A protein surface that mixes aromatic rings, charged side chains and exposed backbone poses an awkward chemical problem. A binder has to cover the greasy parts while making up for the water it strips from the polar ones. Here that surface belongs to a RelE/ParE family toxin from a Cupriavidus type II toxin-antitoxin system, and the binder is a nanobody.

Target sequence: MALRLKLRPAARGDADAAQDWYDDAAPGLGEAFTDELLSVLAFLAEHPSVGSRRYAHLLPDESLRVWSLDRFPFLVFYRVSGAVLDVVRILHERRDIVASLIAH

Starting nanobody: QLQLVESGGGLVQAGGSLRLSCTASGSTSSMGWFRQGPGKEREFVALINKIRGITYYADSVKGRFTISRDNAKNTLYLQMNSLKSEDTAVYYCAARGAGPGASADYHWGKGTRVTVSS

Predicted starting complex, target first:
């Protein structure tokens, strides 16, 4: 049974900024980014345990998981909260991950 | 119409190894392995994406199983080492289709049975 998808405001902003950046880079690239992102989110909602626990200890309950997009170098940070897939951030893999997560 | 055909299952002693293969008949993006043990729900084993080749493993198999793919042959592999009785299951190949409008849904093979005896 698929979890209900929730994007935190910060994650929504992350996705919008990435789409805008890719739209500026080349025609159709922002759409391609968003298409892969939505496909990944649907997959994670159905199979939430697939994500890596590499950053789990950044949250006190060790619930954080991460999943990488294939075409685009972005990471989806998420956790499971009851029946909800709680999407925390969507960050470029070369960013300072710890600083980005702590800033909120 | 994406079709997936698994092979390589069989009976093996604990501590042994098996290599599973899965050939896809159409364009794929992410490919992976899931398994279903007797009386259990289907569970994730491993996944590999197409372009960047990033791999993911369930904690229970990490360090023992290696997923790989040959994109030229459209074939997915699972090398299973140090097998345990807990690894006994039907192993299913799963893949997403590639291209515009591709669904989030996985397409599934018929499965190949792996039995690990003590």
């Amino acid at each position: 049974m698929a979890l209900r998808l929730k994007l935190r405001p910060a994650a929504r902003g992350d996705a919008d900024a990435a789409q805008d950046w890719y739209d500026d880079a080349a025609p159709g690239l922002g759409e391609a980014f968003t298409d892969e992102l939505l496909s990944v989110l649907a997959f994670l909602a159905e199979h939430p345990s697939v994500g890596s626990r590499r950053y789990a200890h950044l949250l006190p309950d060790e619930s954080l998981r991460v999943w990488s997009l294939d075409r685009f170098p972005f990471l989806v940070f998420y956790r499971v909260s009851g029946a909800v897939l709680d999407v925390v951030r969507i960050l470029h893999e070369r960013r300072d991950i710890v600083a980005s997560l702590i800033a909120h | 119409q994406l079709q997936l055909v698994e092979s390589g299952g069989g009976l093996v002693q604990a501590g042994g190894s098996l290599r599973l293969s899965c050939t896809a008949s159409g364009s794929t993006s992410s490919m992976g392995w899931f398994r279903q043990g007797p009386g259990k729900e289907r569970e994730f084993v491993a996944l590999i994406n197409k372009i960047r080749g990033i791999t993911y493993y369930a904690d229970s198999v990490k360090g023992r199983f290696t997923i790989s793919r040959d994109n030229a042959k459209n074939t997915l592999y699972l090398q299973m080492n140090s097998l345990k009785s807990e690894d006994t299951a039907v192993y299913y190949c799963a893949a997403r289709g590639a291209g515009p409008g591709a669904s989030a849904d996985y397409h599934w093979g018929k499965g190949t049975r792996v039995t690990v005896s003590s």

All the structures and outcomes below come from computational predictions of the interface, with nothing measured. Numbering runs sequentially along each chain, without an antibody scheme.

At the start, the nanobody's second binding loop, CDR2, lies along target residues W67 to P73. Its third, CDR3, meets the target helix carrying S39 and F43, while framework residues F34, F44 and L47 rest against the surface nearby. Each round makes replacements in the best variant so far, the working design, and is compared with it.

Round 1. Claim: the G53→K + Y56→N variant is a better binder than the starting design. Agree or disagree?

Result: Disagree; it is predicted to bind worse. In the CDR2 region, G53 has no lasting contact, whereas Y56 leans on target W67 and hydrogen-bonds to the backbone of target S68. The variant cannot be placed reliably. Losing the aromatic ring is a plausible cost, but so is losing a flexible glycine.

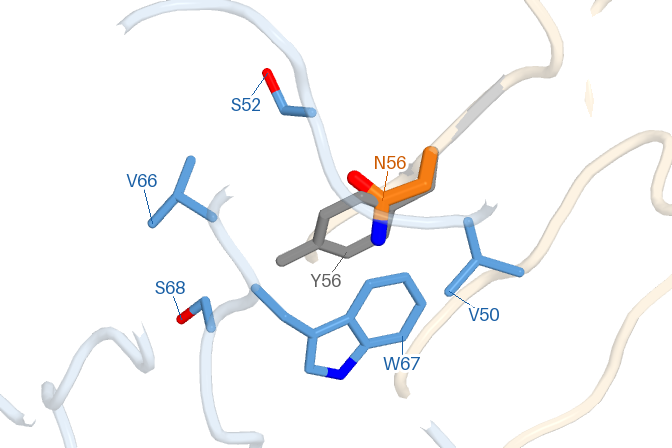
Y56→N, laid onto the earlier design's pose, with the old side chain gray, the new one orange and target V50, S52, V66, W67 and S68 blue. Each close-up shows one of several predicted models, with close polar atoms joined by dashes; the text goes by what most predictions agree on, which may be fewer bonds.

Round 2. What does R52→W + S103→N do to the strength of the complex?

Result: It greatly weakens the predicted complex. The binder's R52 forms a salt bridge with target E93 and hydrogen-bonds to target S68 and the backbone of L69 and F72. S103, in CDR3, only grazes target S39. No dependable pose emerges, but tryptophan lacks arginine's charge and fan of hydrogen-bond donors, making it the likelier cause.

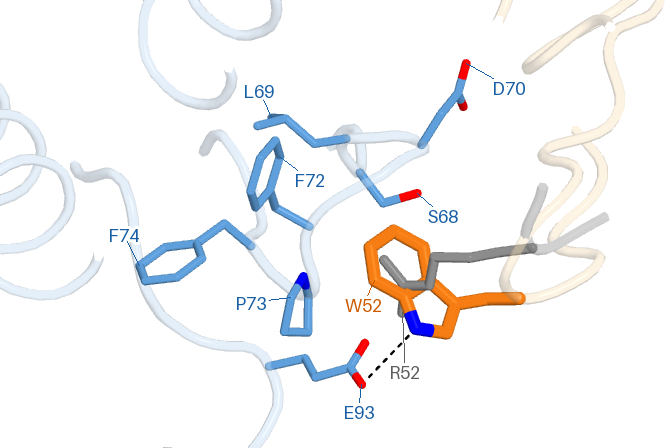
R52→W beside target S68, L69, D70, F72 and E93.

Round 3. Does N49→S weaken the interaction between the binder and the target?

Result: No, the predicted interaction is essentially unaffected. Early in CDR2, asparagine rests against target D70, and serine keeps that contact while adding a hydrogen bond to it. Nearby, binder R52 gains a bond to the D70 backbone but leaves target P73, and binder I54 meets target S68. These shifts may cancel out, and the working design keeps N49.

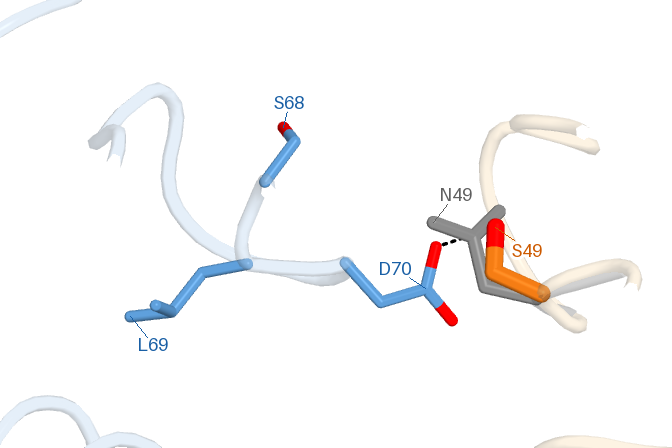
N49→S beside target S68, L69 and D70.

Round 4. Claim: the K50→H variant binds better than the working design. Agree or disagree?

Result: Disagree; its computed binding is worse. K50 hydrogen-bonds to target D70 through its backbone, which histidine could also do in principle, yet the variant's placement is uncertain. Lysine's positive charge may suit the nearby aspartate, though the contacts alone do not explain the loss.

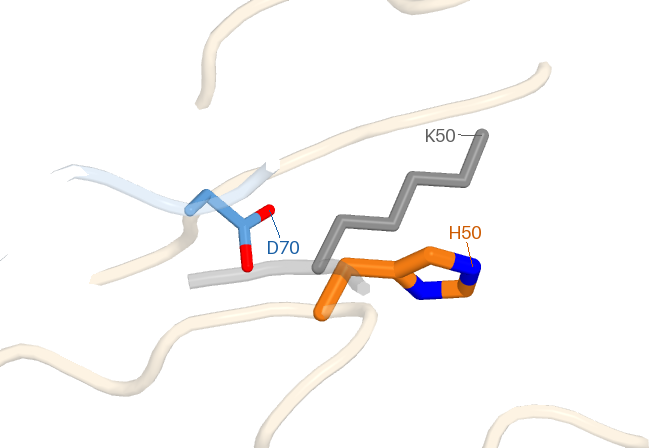
K50→H beside target D70.

Round 5. What does R52→N + R96→K do to the strength of the complex?

Result: It weakens the modelled complex sharply. Asparagine is neutral and probably too short to span R52's partners, from target S68 to E93. In CDR3, R96 hydrogen-bonds to target S39 and lies against target F43; lysine retains its charge but not its flat tip. With both arginines changed and no trustworthy pose, the cost cannot be divided between them.

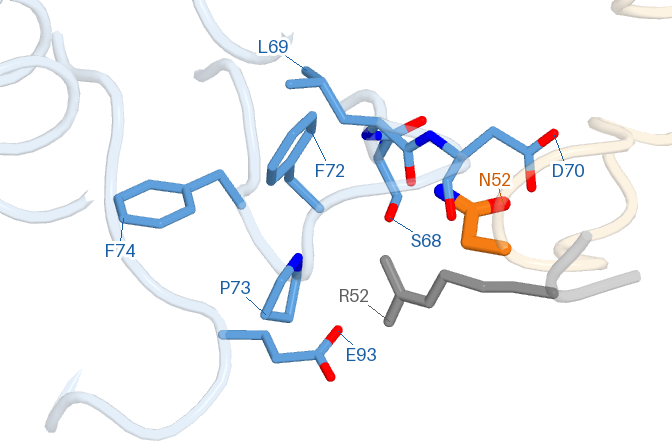
R52→N, laid onto the earlier design's pose, near target S68, D70, F72 and E93.

Round 6. Does N49→H + Y106→F weaken the interaction?

Result: No, the interaction is predicted to tighten. H49 still touches target D70, and now reaches target W67 and hydrogen-bonds to the S68 backbone. In CDR3, F106 keeps tyrosine's contact with target F43 and adds target H47. Binder D105 also gains a hydrogen bond to H47, as does binder R52 to the D70 backbone. Either replacement could be responsible, and both enter the working design.

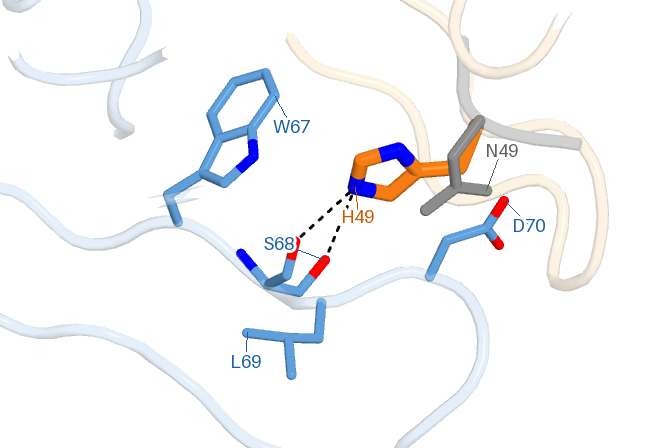
N49→H beside target W67, S68, L69 and D70.

Round 7. Claim: the H49→S + D105→S variant is a better binder than the working design. Agree or disagree?

Result: Agree, it is predicted to bind far better. S49 trades histidine's contacts with target W67 and S68 for a hydrogen bond to target D70. In CDR3, D105 bonds to target H47 but holds a negative charge close to target E46, whereas neutral S105 hydrogen-bonds to that glutamate.

Relief of charge repulsion is the likeliest explanation, particularly since serine at 49 makes little difference in round 3. Still, D105→S is not tested alone. Both serines are carried forward.

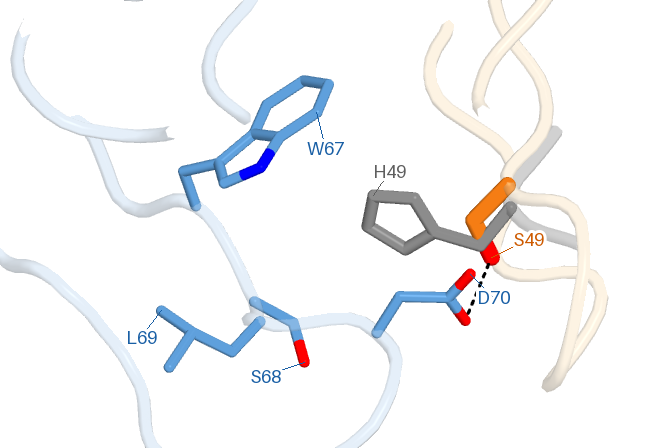
H49→S beside target W67, S68, L69 and D70.

Round 8. What does K50→V + R52→N do to the strength of the complex?

Result: Predicted binding falls steeply. These CDR2 residues both address target D70 through their backbones, and R52 also pairs with target E93. The replacements remove both positive charges facing this acidic region, which may be why the variant finds no convincing position on the target.

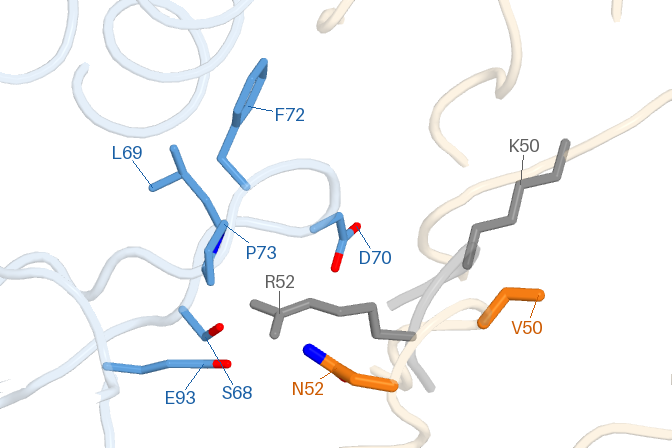
K50→V and R52→N near target S68, D70, F72 and E93.

Round 9. Does Y56→H + R96→F weaken the interaction?

Result: Yes, the computed interaction is far weaker. H56 stays against target W67 but loses tyrosine's contact with target S52 and its bond to the S68 backbone. F96 still meets target F43 but gives up the hydrogen bond to target S39. Binder R52 also loses its bond to S68, and binder D59 its salt bridge with target R53. Ring packing alone seems a poor substitute for these polar links.

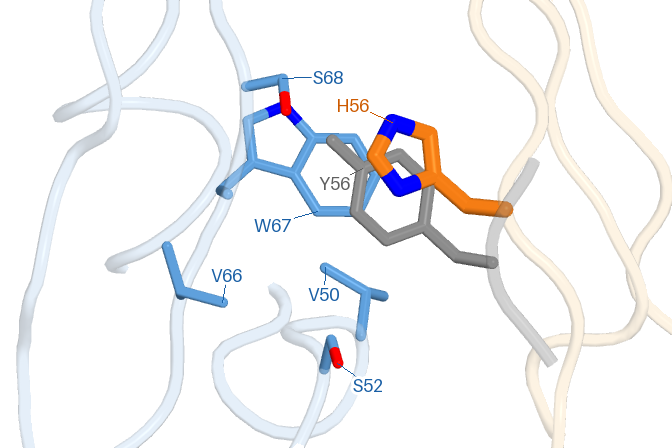
Y56→H among target V50, S52, V66, W67 and S68.

Round 10. Claim: the I51→L + R52→Q variant binds better than the working design. Agree or disagree?

Result: Disagree; it is expected to bind far worse. In CDR2, I51 sits against target D70 and R71, and leucine branches differently. Glutamine at 52 can donate hydrogen bonds but cannot form the salt bridge to target E93. The pose is too uncertain to inspect, although the outcome resembles those of the earlier variants lacking R52.

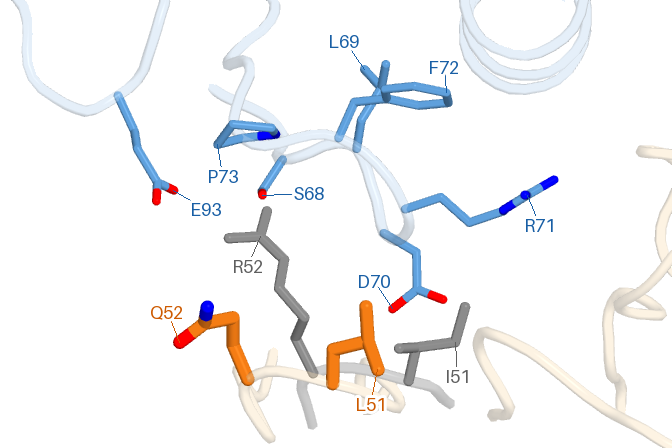
I51→L and R52→Q near target S68, D70, R71 and E93.

Round 11. What does I51→Y do to the strength of the complex?

Result: It weakens the predicted complex. Tyrosine preserves both the backbone hydrogen bond to target D70 and the packing against target D70 and R71, so the contacts offer no explanation. Compact, branched isoleucine may simply support the loop's shape better.

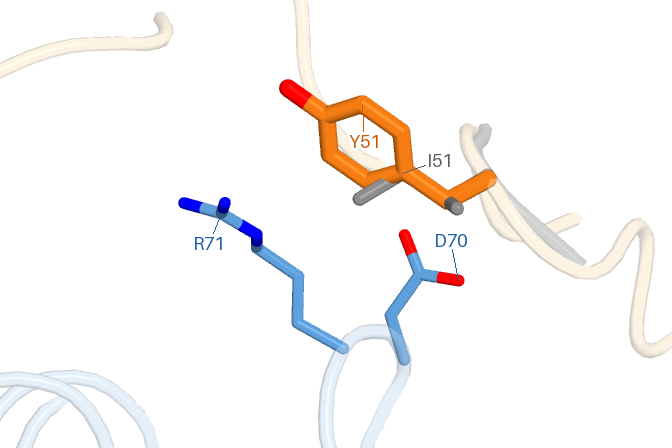
I51→Y beside target D70 and R71.

Round 12. Does Y56→F weaken the interaction?

Result: Yes, it weakens the modelled interaction. This replacement removes only a hydroxyl group. The ring lies against target W67 and S68, but the hydrogen bond to the S68 backbone disappears, along with the contact with target S52. That suggests tyrosine is useful here for its polar tip as well as its ring.

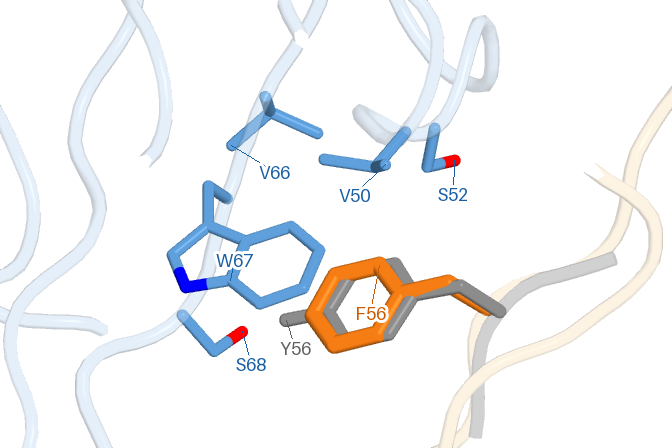
Y56→F among target V50, S52, V66, W67 and S68.

Round 13. Claim: the F106→M variant is a better binder than the working design. Agree or disagree?

Result: Agree, its predicted binding is better. Methionine touches the same target residues, F43 and H47, and binder W108 now settles against H47 too. A flexible nonpolar chain may fit these rings more comfortably and leave room for the tryptophan. M106 joins the working design.

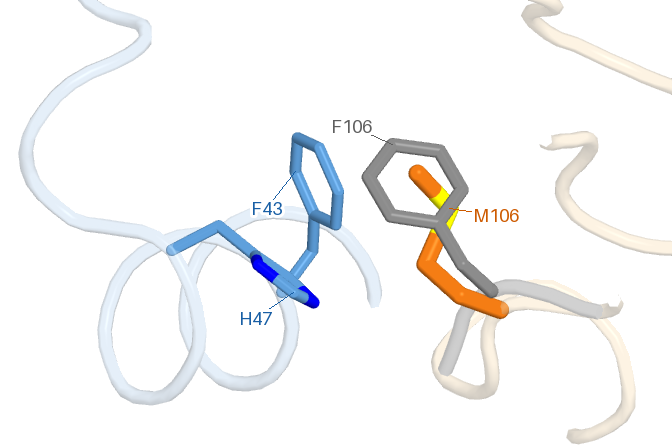
F106→M beside target F43 and H47.

Round 14. What does R52→F do to the strength of the complex?

Result: It weakens the computed complex severely. This time R52 changes alone, and again no reliable pose results. A phenyl ring can neither pair with target E93 nor donate hydrogen bonds to target S68 and the backbone of L69, D70 and F72. Since aromatic and amide replacements all fare badly, the site appears to need arginine's combination of reach, charge and donors.

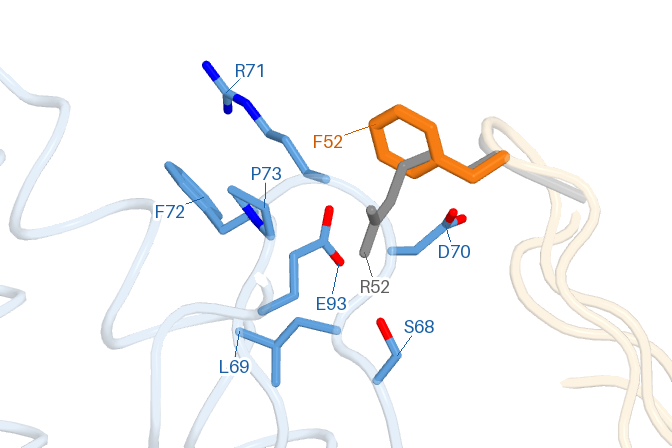
R52→F, laid onto the earlier design's pose, near target S68, L69, D70, F72 and E93.

Round 15. Does R96→K weaken the interaction?

Result: Yes, the interaction is predicted to weaken. Lysine keeps a hydrogen bond to target S39 but loses the packing against target F43. Further away, binder L47 parts from target V50, and binder Y56 from target S52. Arginine's broad tip may help seat the whole nanobody in a way that charge alone does not.

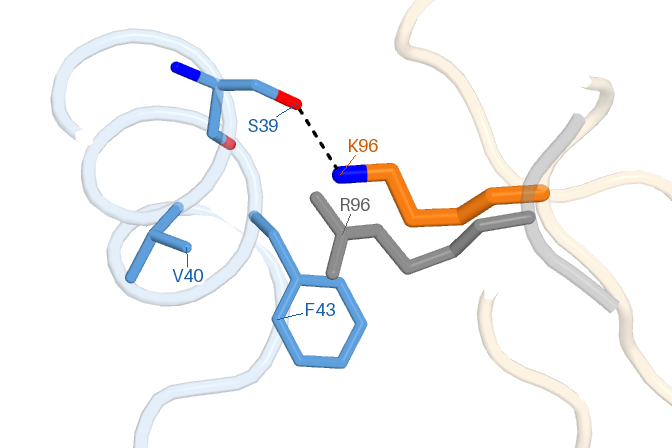
R96→K beside target S39, V40 and F43.

Round 16. Claim: the R96→K + S103→K variant binds better than the working design. Agree or disagree?

Result: Disagree; its modelled binding is worse. In the working design S103 hydrogen-bonds to target S39, while K103 finds no stable partner. Here K96 reaches both target S39 and F43, so lost ring contact cannot explain both this result and round 15. They do share the loss of contact with target V50 and S52, which again suggests altered seating.

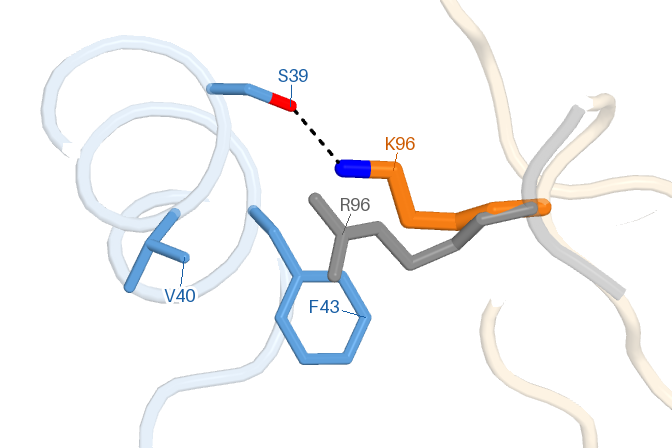
R96→K with target S39, V40 and F43.

The best design overall is the one from round 13, carrying N49→S + D105→S + Y106→M relative to the start. It is predicted to bind far better than the starting nanobody, and its interface is modelled with confidence.

Final sequence: QLQLVESGGGLVQAGGSLRLSCTASGSTSSMGWFRQGPGKEREFVALISKIRGITYYADSVKGRFTISRDNAKNTLYLQMNSLKSEDTAVYYCAARGAGPGASASMHWGKGTRVTVSS

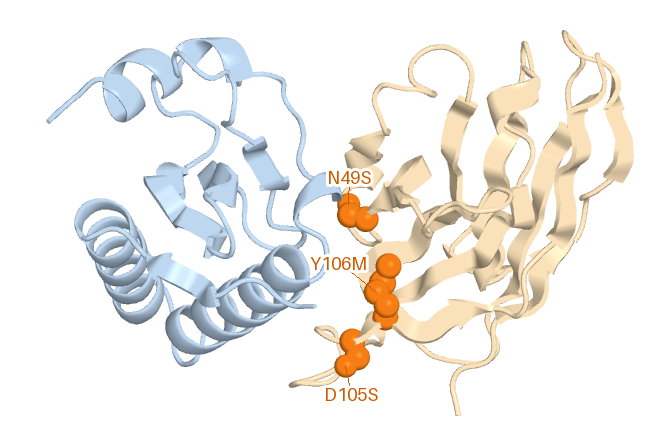
The whole final complex, with the target pale blue, the binder pale orange and the side chains that differ from the start as orange spheres.

Above all, the predictions favor arginine at binder position 52, where it can bond to the target's S68 to F72 stretch and pair with E93. Around it, they favor a CDR2 that cradles target D70, using the backbones of K50 and I51 and a small polar side chain at 49. Position 56 does best with tyrosine, its ring on target W67 and its hydroxyl toward the S68 backbone.

In CDR3, the preference is for arginine at 96 against target S39 and F43, flexible nonpolar methionine at 106 against target F43 and H47, and probably a small neutral hydrogen-bonding residue at 105. Binder F44, L47, D59 and W108 supply supporting contacts, though alternatives there are untested.

The predictions argue against a negative charge beside target E46, against histidine at binder position 50 or tyrosine at 51, and against trading hydrogen-bonding side chains for plain rings at 52 and 56. Even replacements that look conservative, such as Y56→F and R96→K, cost predicted binding on this surface.